The target is a coil-containing protein, and the binder is a 112-residue nanobody. The site is largely helical and mixes nonpolar side chains with acidic and basic ones.

Target sequence: MSKVMKDLAKFNALKLMATQLKHQCSAHDTFCELDGVTEELKDDIDKEISKAVASLEVRAGKLNSKYQGKLVDIVGISQS

Starting nanobody: EVQLVESGGGLVQAGGSLRLSCVASGITISTHEMAWYRQPPGNERDWVATIHGSRTRYADSVKGRFTVSRDNAKNTLYLQMNSLEPEDTATYYCWDSDLYIWGQGTLVTVSS

Backbone model:
Amino acid sequence: MSKVMKDLAKFNALKLMATQLKHQCSAHDTFCELDGVTEELKDDIDKEISKAVASLEVRAGKLNSKYQGKLVDIVGISQS
Amino acid sequence: EVQLVESGGGLVQAGGSLRLSCVASGITISTHEMAWYRQPPGNERDWVATIHGSRTRYADSVKGRFTVSRDNAKNTLYLQMNSLEPEDTATYYCWDSDLYIWGQGTLVTVSS
């Protein structure tokens, strides 16, 4: 597999995972209307998700910069 | 051409303040999720703050000292940094989470 194809695959995986984690923040808001979910638990979950998203975005952004910002165009990253 | 250009970095004494700017061109950032990251010398980039719409979030290490904001008319992202400490020394980067791009960075040095 060419170096470009390996980098594109890695970028796509990192971005998709970051997107999924952000969607779990939205589900977290809905989940937090359930009985028994404290503000402390909500804060703990938000911190862990935010930390994971940041790590994934840093790695993906470095790959995208290597290709002058063009990887995001190739993947077509409209995620619902 | 899409660019993010940071400015406002420099040398400041501990306890001082700086305001960083990130001017975007070639895109409109008003609806984008934008962030500031920083890279201390010899270390990886660390998340500092995020703004999306009216919502802001901060790393624990900067809460209460730093404020992220945006001026949509100027297409500019800001980071107000107060009560600066030597550990805040880093290159600060503007980040667009919709496009996955960085700016070139602006160096902040905090001396004791």

Nothing here was measured: all structures and outcomes are computational predictions. Numbering is sequential along each chain rather than following an antibody scheme. All substitutions are in the nanobody, whose starting sequence serves as the initial lead.

## Variant 1

D98R and Y100P alter CDR3. D98 grazes target V72, while Y100 rests against target F11, K15, E57 and A60 and makes a backbone hydrogen bond to target N64. Binding-wise, the variant is predicted to be impaired. It has no reliable placement on the target. Proline removes the aromatic ring and constrains the backbone, but the charge reversal at 98 may also contribute.

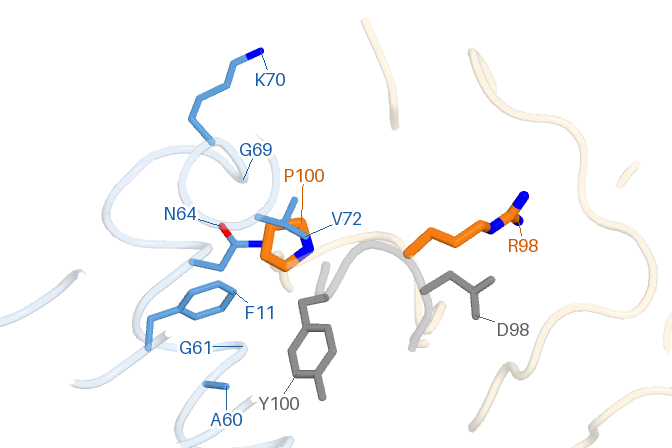
D98R and Y100P overlaid on the lead's pose near target F11, N64 and V72, with old side chains gray, new ones orange and target residues blue. The close-ups each come from a single predicted structure, whose polar contacts are dashed; the description keeps to bonds found in a majority of the models.

## Variant 2

E33I replaces a CDR1 glutamate that forms a salt bridge with target K22 and lies near the like-charged target E57. I101Y replaces a CDR3 residue that brushes target N64 and G69. With both, the complex is expected to be less stable, and its geometry is uncertain. Losing the salt bridge is a plausible cause, though the bulkier tyrosine could also interfere.

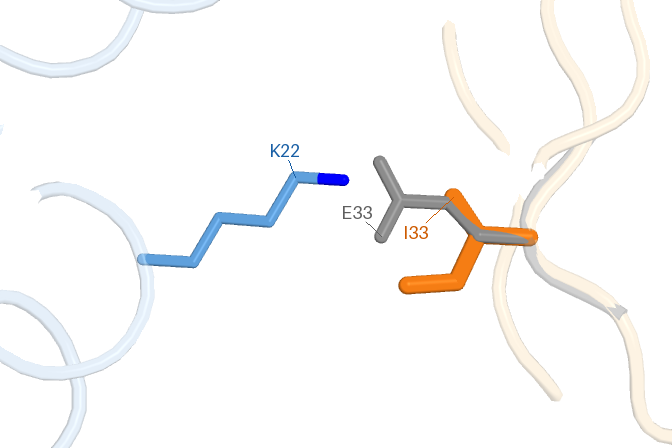
E33I overlaid on the lead's pose beside target K22.

## Variant 3

R57Y removes a CDR2 arginine that hydrogen-bonds to target S50, and Y100F takes the hydroxyl off the ring beside target F11. Against the current lead, the variant ranks lower for predicted binding. No dependable pose emerges. Phenylalanine is a conservative replacement, but its effect cannot be separated from that of R57Y.

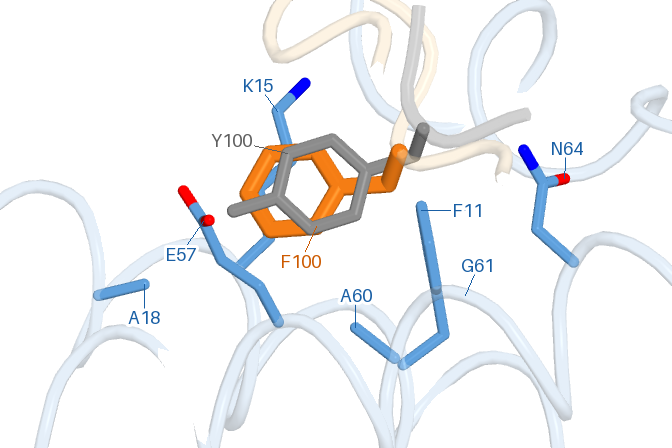
Y100F with target F11, K15, E57 and A60.

## Variant 4

L99I and Y100N change the CDR3 residues that hydrogen-bond through the backbone to target N64. Predicted binding is impaired, and the contacts cannot be assigned. Asparagine offers little nonpolar surface, and isoleucine's branching may disturb the loop.

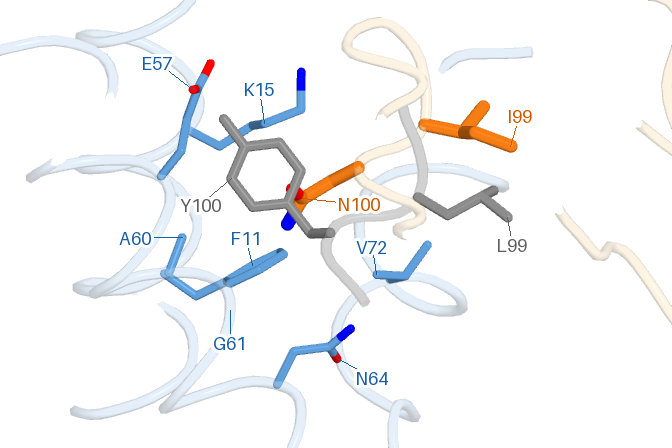
L99I and Y100N with target F11, A60 and N64.

## Variant 5

Y100K alone exchanges the ring lying against target F11 and K15 for a flexible, positive chain. The complex is expected to be less stable, with no well-defined arrangement. This isolates position 100 and suggests that an aliphatic chain cannot stand in for the broad aromatic face.

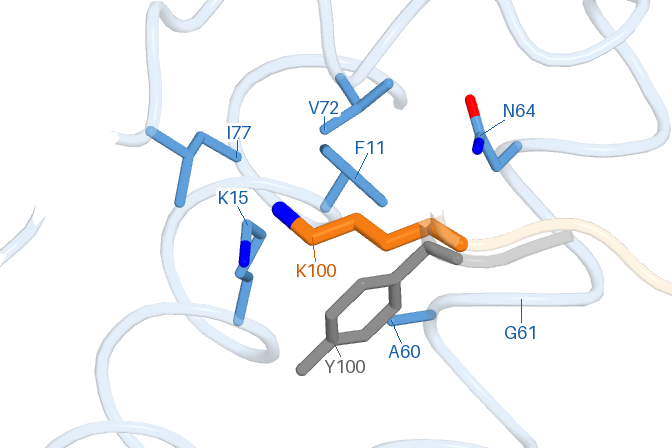
Y100K overlaid on the lead's pose near target F11, K15 and N64.

## Variant 6

Y100R puts a flat guanidinium group in place of the same ring. The variant ranks below the current lead for predicted binding, and its placement is unresolved. Flatness alone appears insufficient, and a positive charge may sit poorly beside target K15.

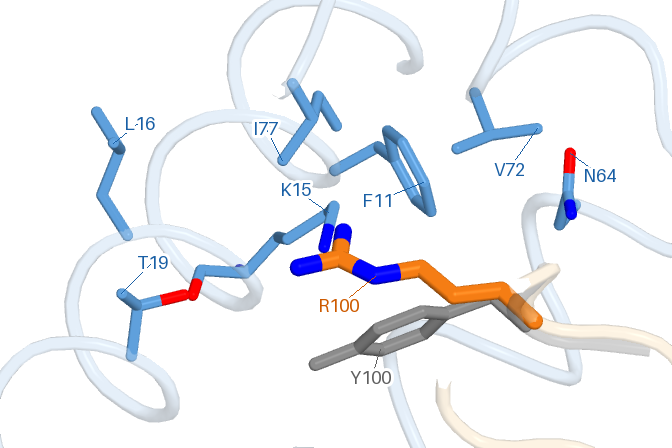
Y100R overlaid on the lead's pose near target F11, K15 and T19.

## Variant 7

R55S and R57Y remove two CDR2 arginines. R55 has no persistent target contact, whereas R57 bonds to target S50. Binding is predicted to suffer, and no trustworthy pose is found. R57Y is shared with variant 3, which casts suspicion on it, although it is never tested alone.

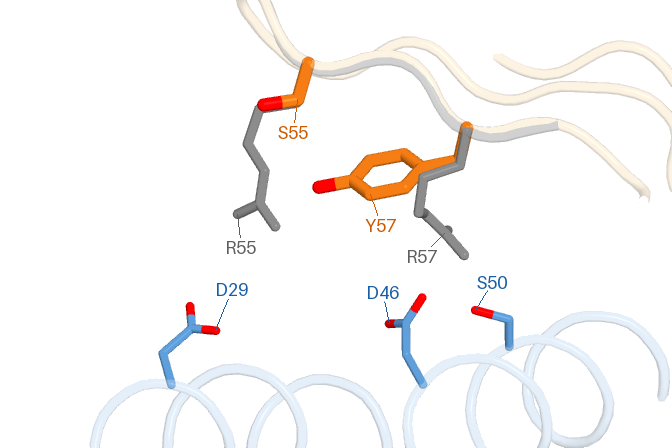
R55S and R57Y overlaid on the lead's pose near target D29, D46 and S50.

## Variant 8

I101N makes a polar residue of the isoleucine that skims target N64 and G69. The complex is expected to be about as stable as before. N101 keeps only a light touch on target N64, suggesting that this side chain contributes little here. The substitution is not carried forward.

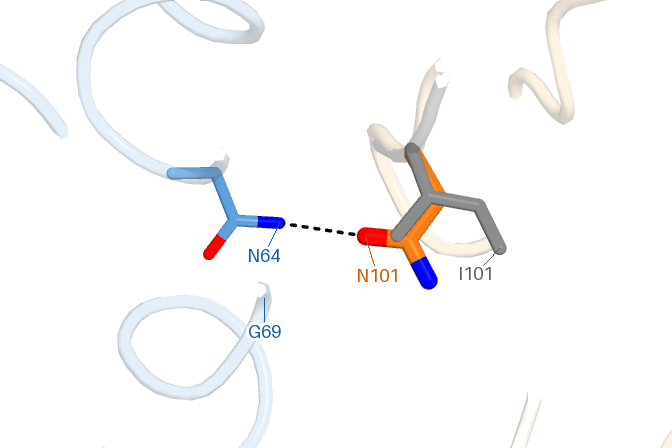
I101N with target N64 and G69.

## Variant 9

D98E lengthens the acid near target V72, and Y100D replaces the ring contacting target F11 and E57 with a short acid. The variant ranks lower for predicted binding and lacks a credible pose. Aspartate would give up nonpolar contact and could repel target E57, though D98E may share responsibility.

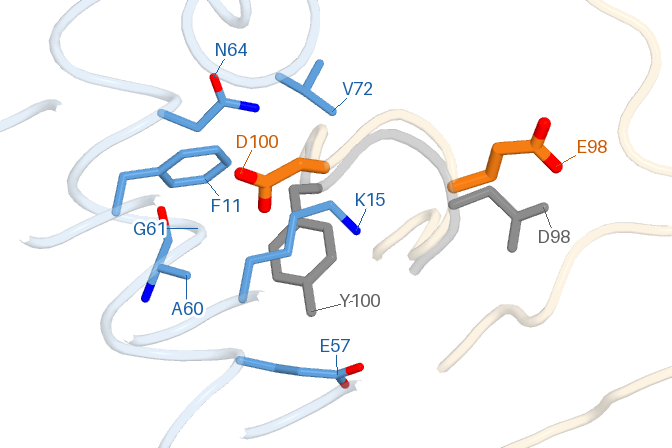
D98E and Y100D overlaid on the lead's pose near target F11, E57 and V72.

## Variant 10

T28I changes a CDR1 residue with no lasting target contact, and R57K replaces the arginine bonded to target S50. Binding-wise, the variant is predicted to be improved, and it becomes the current lead. I28 stays clear of the target, and K57 only brushes target S50. The contacts do not explain the gain, but the hydrogen bond appears dispensable.

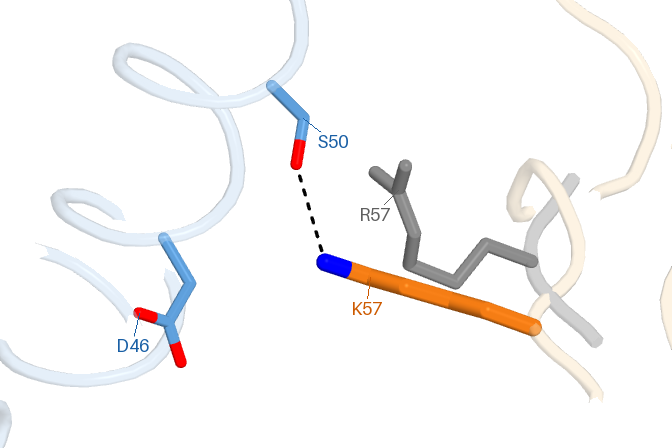
R57K with target D46 and S50.

## Variant 11

D98E again extends the residue near target V72, while Y100G deletes the side chain facing target F11, K15 and A60. The complex is expected to be far less stable, and its structure is uncertain. Glycine probably leaves that surface uncovered and loosens the loop, although D98E is again not isolated.

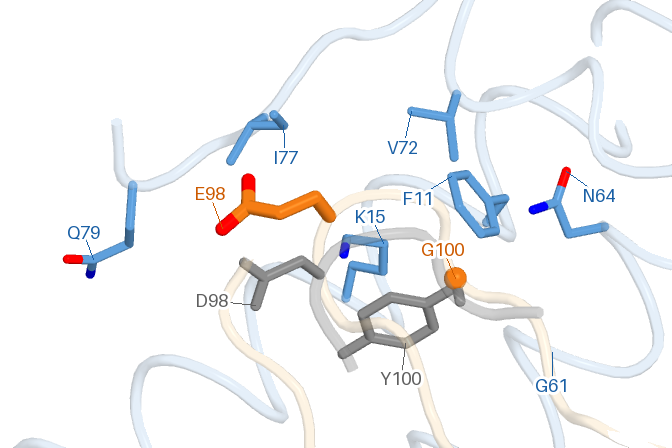
D98E and Y100G with target F11, K15, N64 and V72.

## Variant 12

K57F replaces the lysine grazing target S50, and Y100Q swaps the ring against target F11 for an amide. The variant ranks far below the current lead for predicted binding. With no reliable pose, either substitution could be responsible.

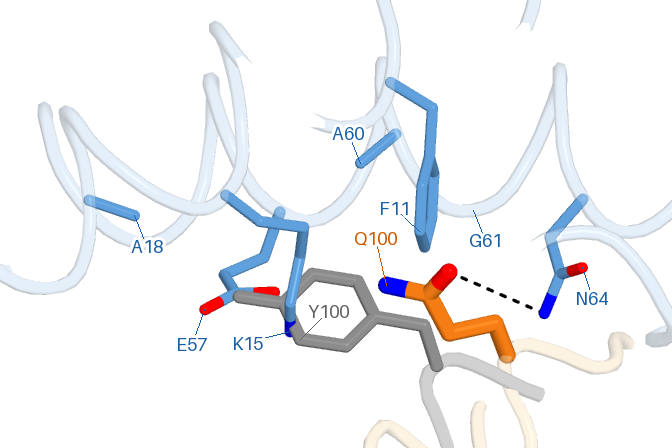
Y100Q with target F11, K15, E57 and N64.

## Variant 13

Y100Q now replaces that ring alone, with K57 retained. Predicted binding is severely impaired, again without a settled pose. Y100Q is therefore enough to account for the previous result. Because glutamine is neutral, lost aromatic contact is a better general explanation at this position than unwanted charge.

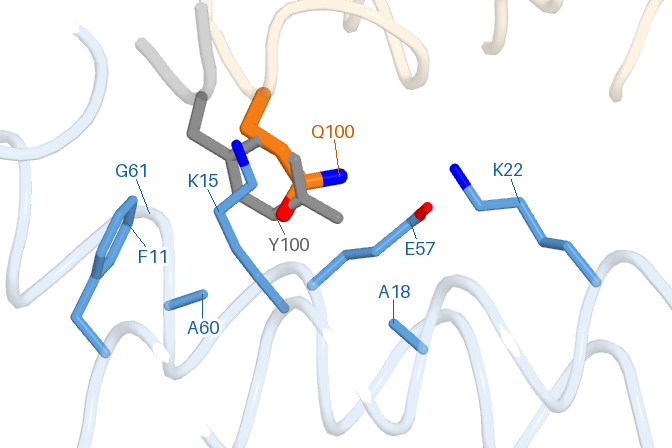
Y100Q with target F11, K15, A18 and A60.

## Variant 14

S97N enlarges a CDR3 serine that only just reaches target K22 and E57. The complex is expected to be more stable, and the variant becomes the current lead. N97 hydrogen-bonds to target K22, probably because its amide reaches farther than the serine hydroxyl.

The surrounding interface also shifts. Nanobody W102 gains contact with target E57, and nanobody E33 no longer lies close to that acid. Nanobody Y37 loses contact with target V58, and nanobody D60 loses its salt bridge to target K47. The gain may reflect this whole adjustment.

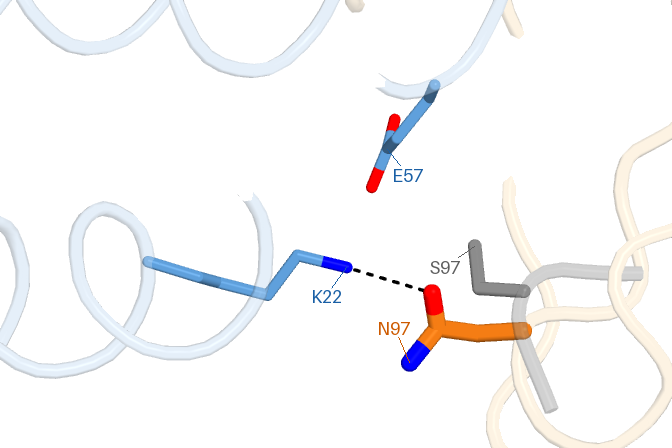
S97N with target K22 and E57.

## Variant 15

Y100W enlarges the ring that now contacts target F11, K15 and A60. The variant ranks about level with the current lead for predicted binding. W100 preserves those contacts and the backbone bond to target N64, and also reaches target A18 and E57. A larger aromatic thus seems to fit without adding benefit. Y100 is retained.

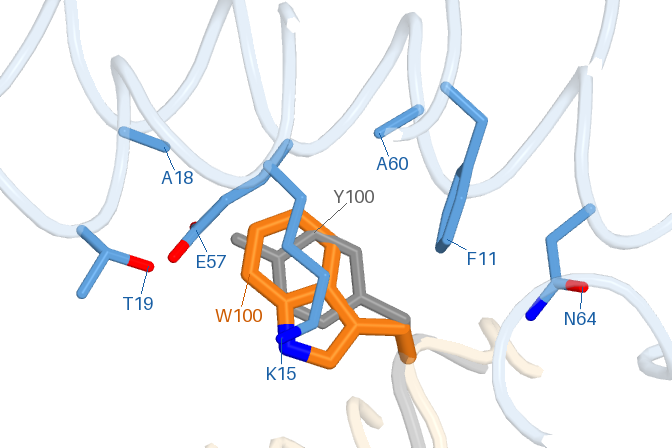
Y100W with target F11, K15, A18, E57 and A60.

## Variant 16

K57N changes a residue that by now has no stable target contact. L99R replaces the leucine whose backbone bonds to target N64. Predicted binding is improved, and the variant becomes the current lead. R99 keeps that bond, adds a hydrogen bond to the backbone of target G69 and forms a salt bridge with target D73. N57 makes no sustained contact, so the long, positive side chain at 99 is the likelier contributor, though it is not isolated.

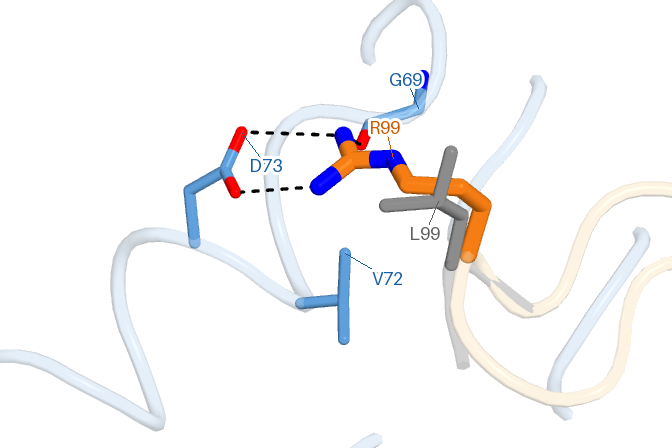
L99R with target G69, V72 and D73.

## Variant 17

N57R and R99L restore the starting residues at both positions. N57 is free of the target, while R99 engages target N64, G69 and D73. The complex is expected to be less stable, so the lead stands. L99 retains only the backbone bond to target N64, and R57 does not recover its bond to target S50. This supports a role for R99, although position 57 again changes alongside it.

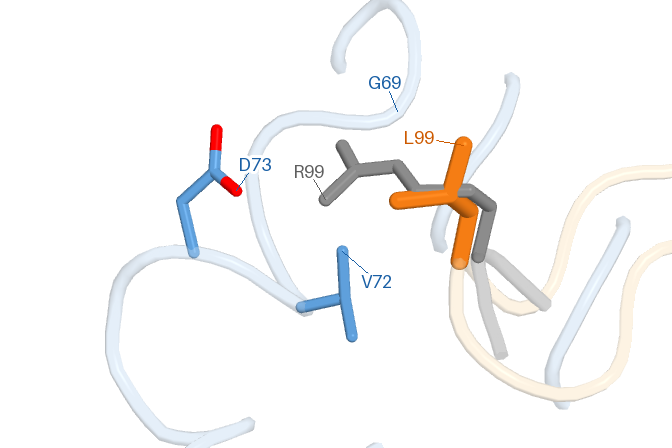
R99L with target G69, V72 and D73.

## The resulting design and what the target favors

The best design is variant 16, which carries T28I, R57N, S97N and L99R relative to the start. Its predicted binding is far better than that of the starting nanobody, and its interface is modelled with confidence.

Final sequence: EVQLVESGGGLVQAGGSLRLSCVASGIIISTHEMAWYRQPPGNERDWVATIHGSRTNYADSVKGRFTVSRDNAKNTLYLQMNSLEPEDTATYYCWDNDRYIWGQGTLVTVSS

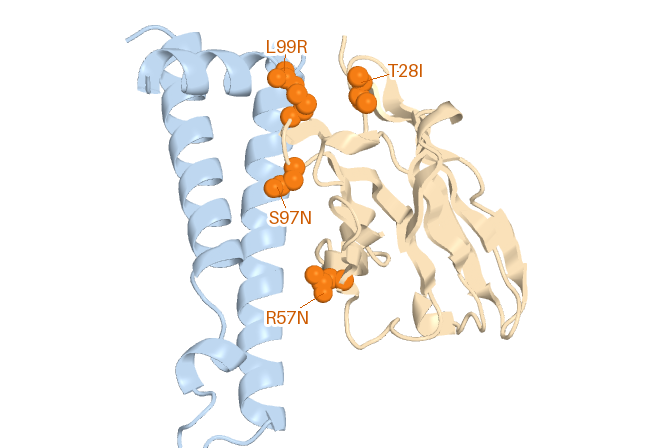
The final complex, with the target pale blue, the nanobody pale orange and side chains that differ from the start shown as orange spheres.

The predictions favor a large aromatic residue at nanobody position 100, tyrosine or tryptophan, against target F11, K15 and A60. Backbone hydrogen bonds from positions 99 and 100 engage target N64. Around this core, they favor asparagine at 97 to bond with target K22 and, less directly, arginine at 99 to reach target G69 and D73. Nanobody E33 supplies an acidic partner for target K22.

Nanobody Y37, R45, W95 and W102 cover the helical face spanning target A54, E57, V58 and G61, although none is varied here. Position 101 tolerates asparagine in the starting design, and position 57 needs no bond to target S50.

The clearest change to avoid is a non-aromatic residue at 100. Removing the acid at 33 or placing an aromatic at 57 also accompanies weaker predicted binding, but only in combination with other substitutions.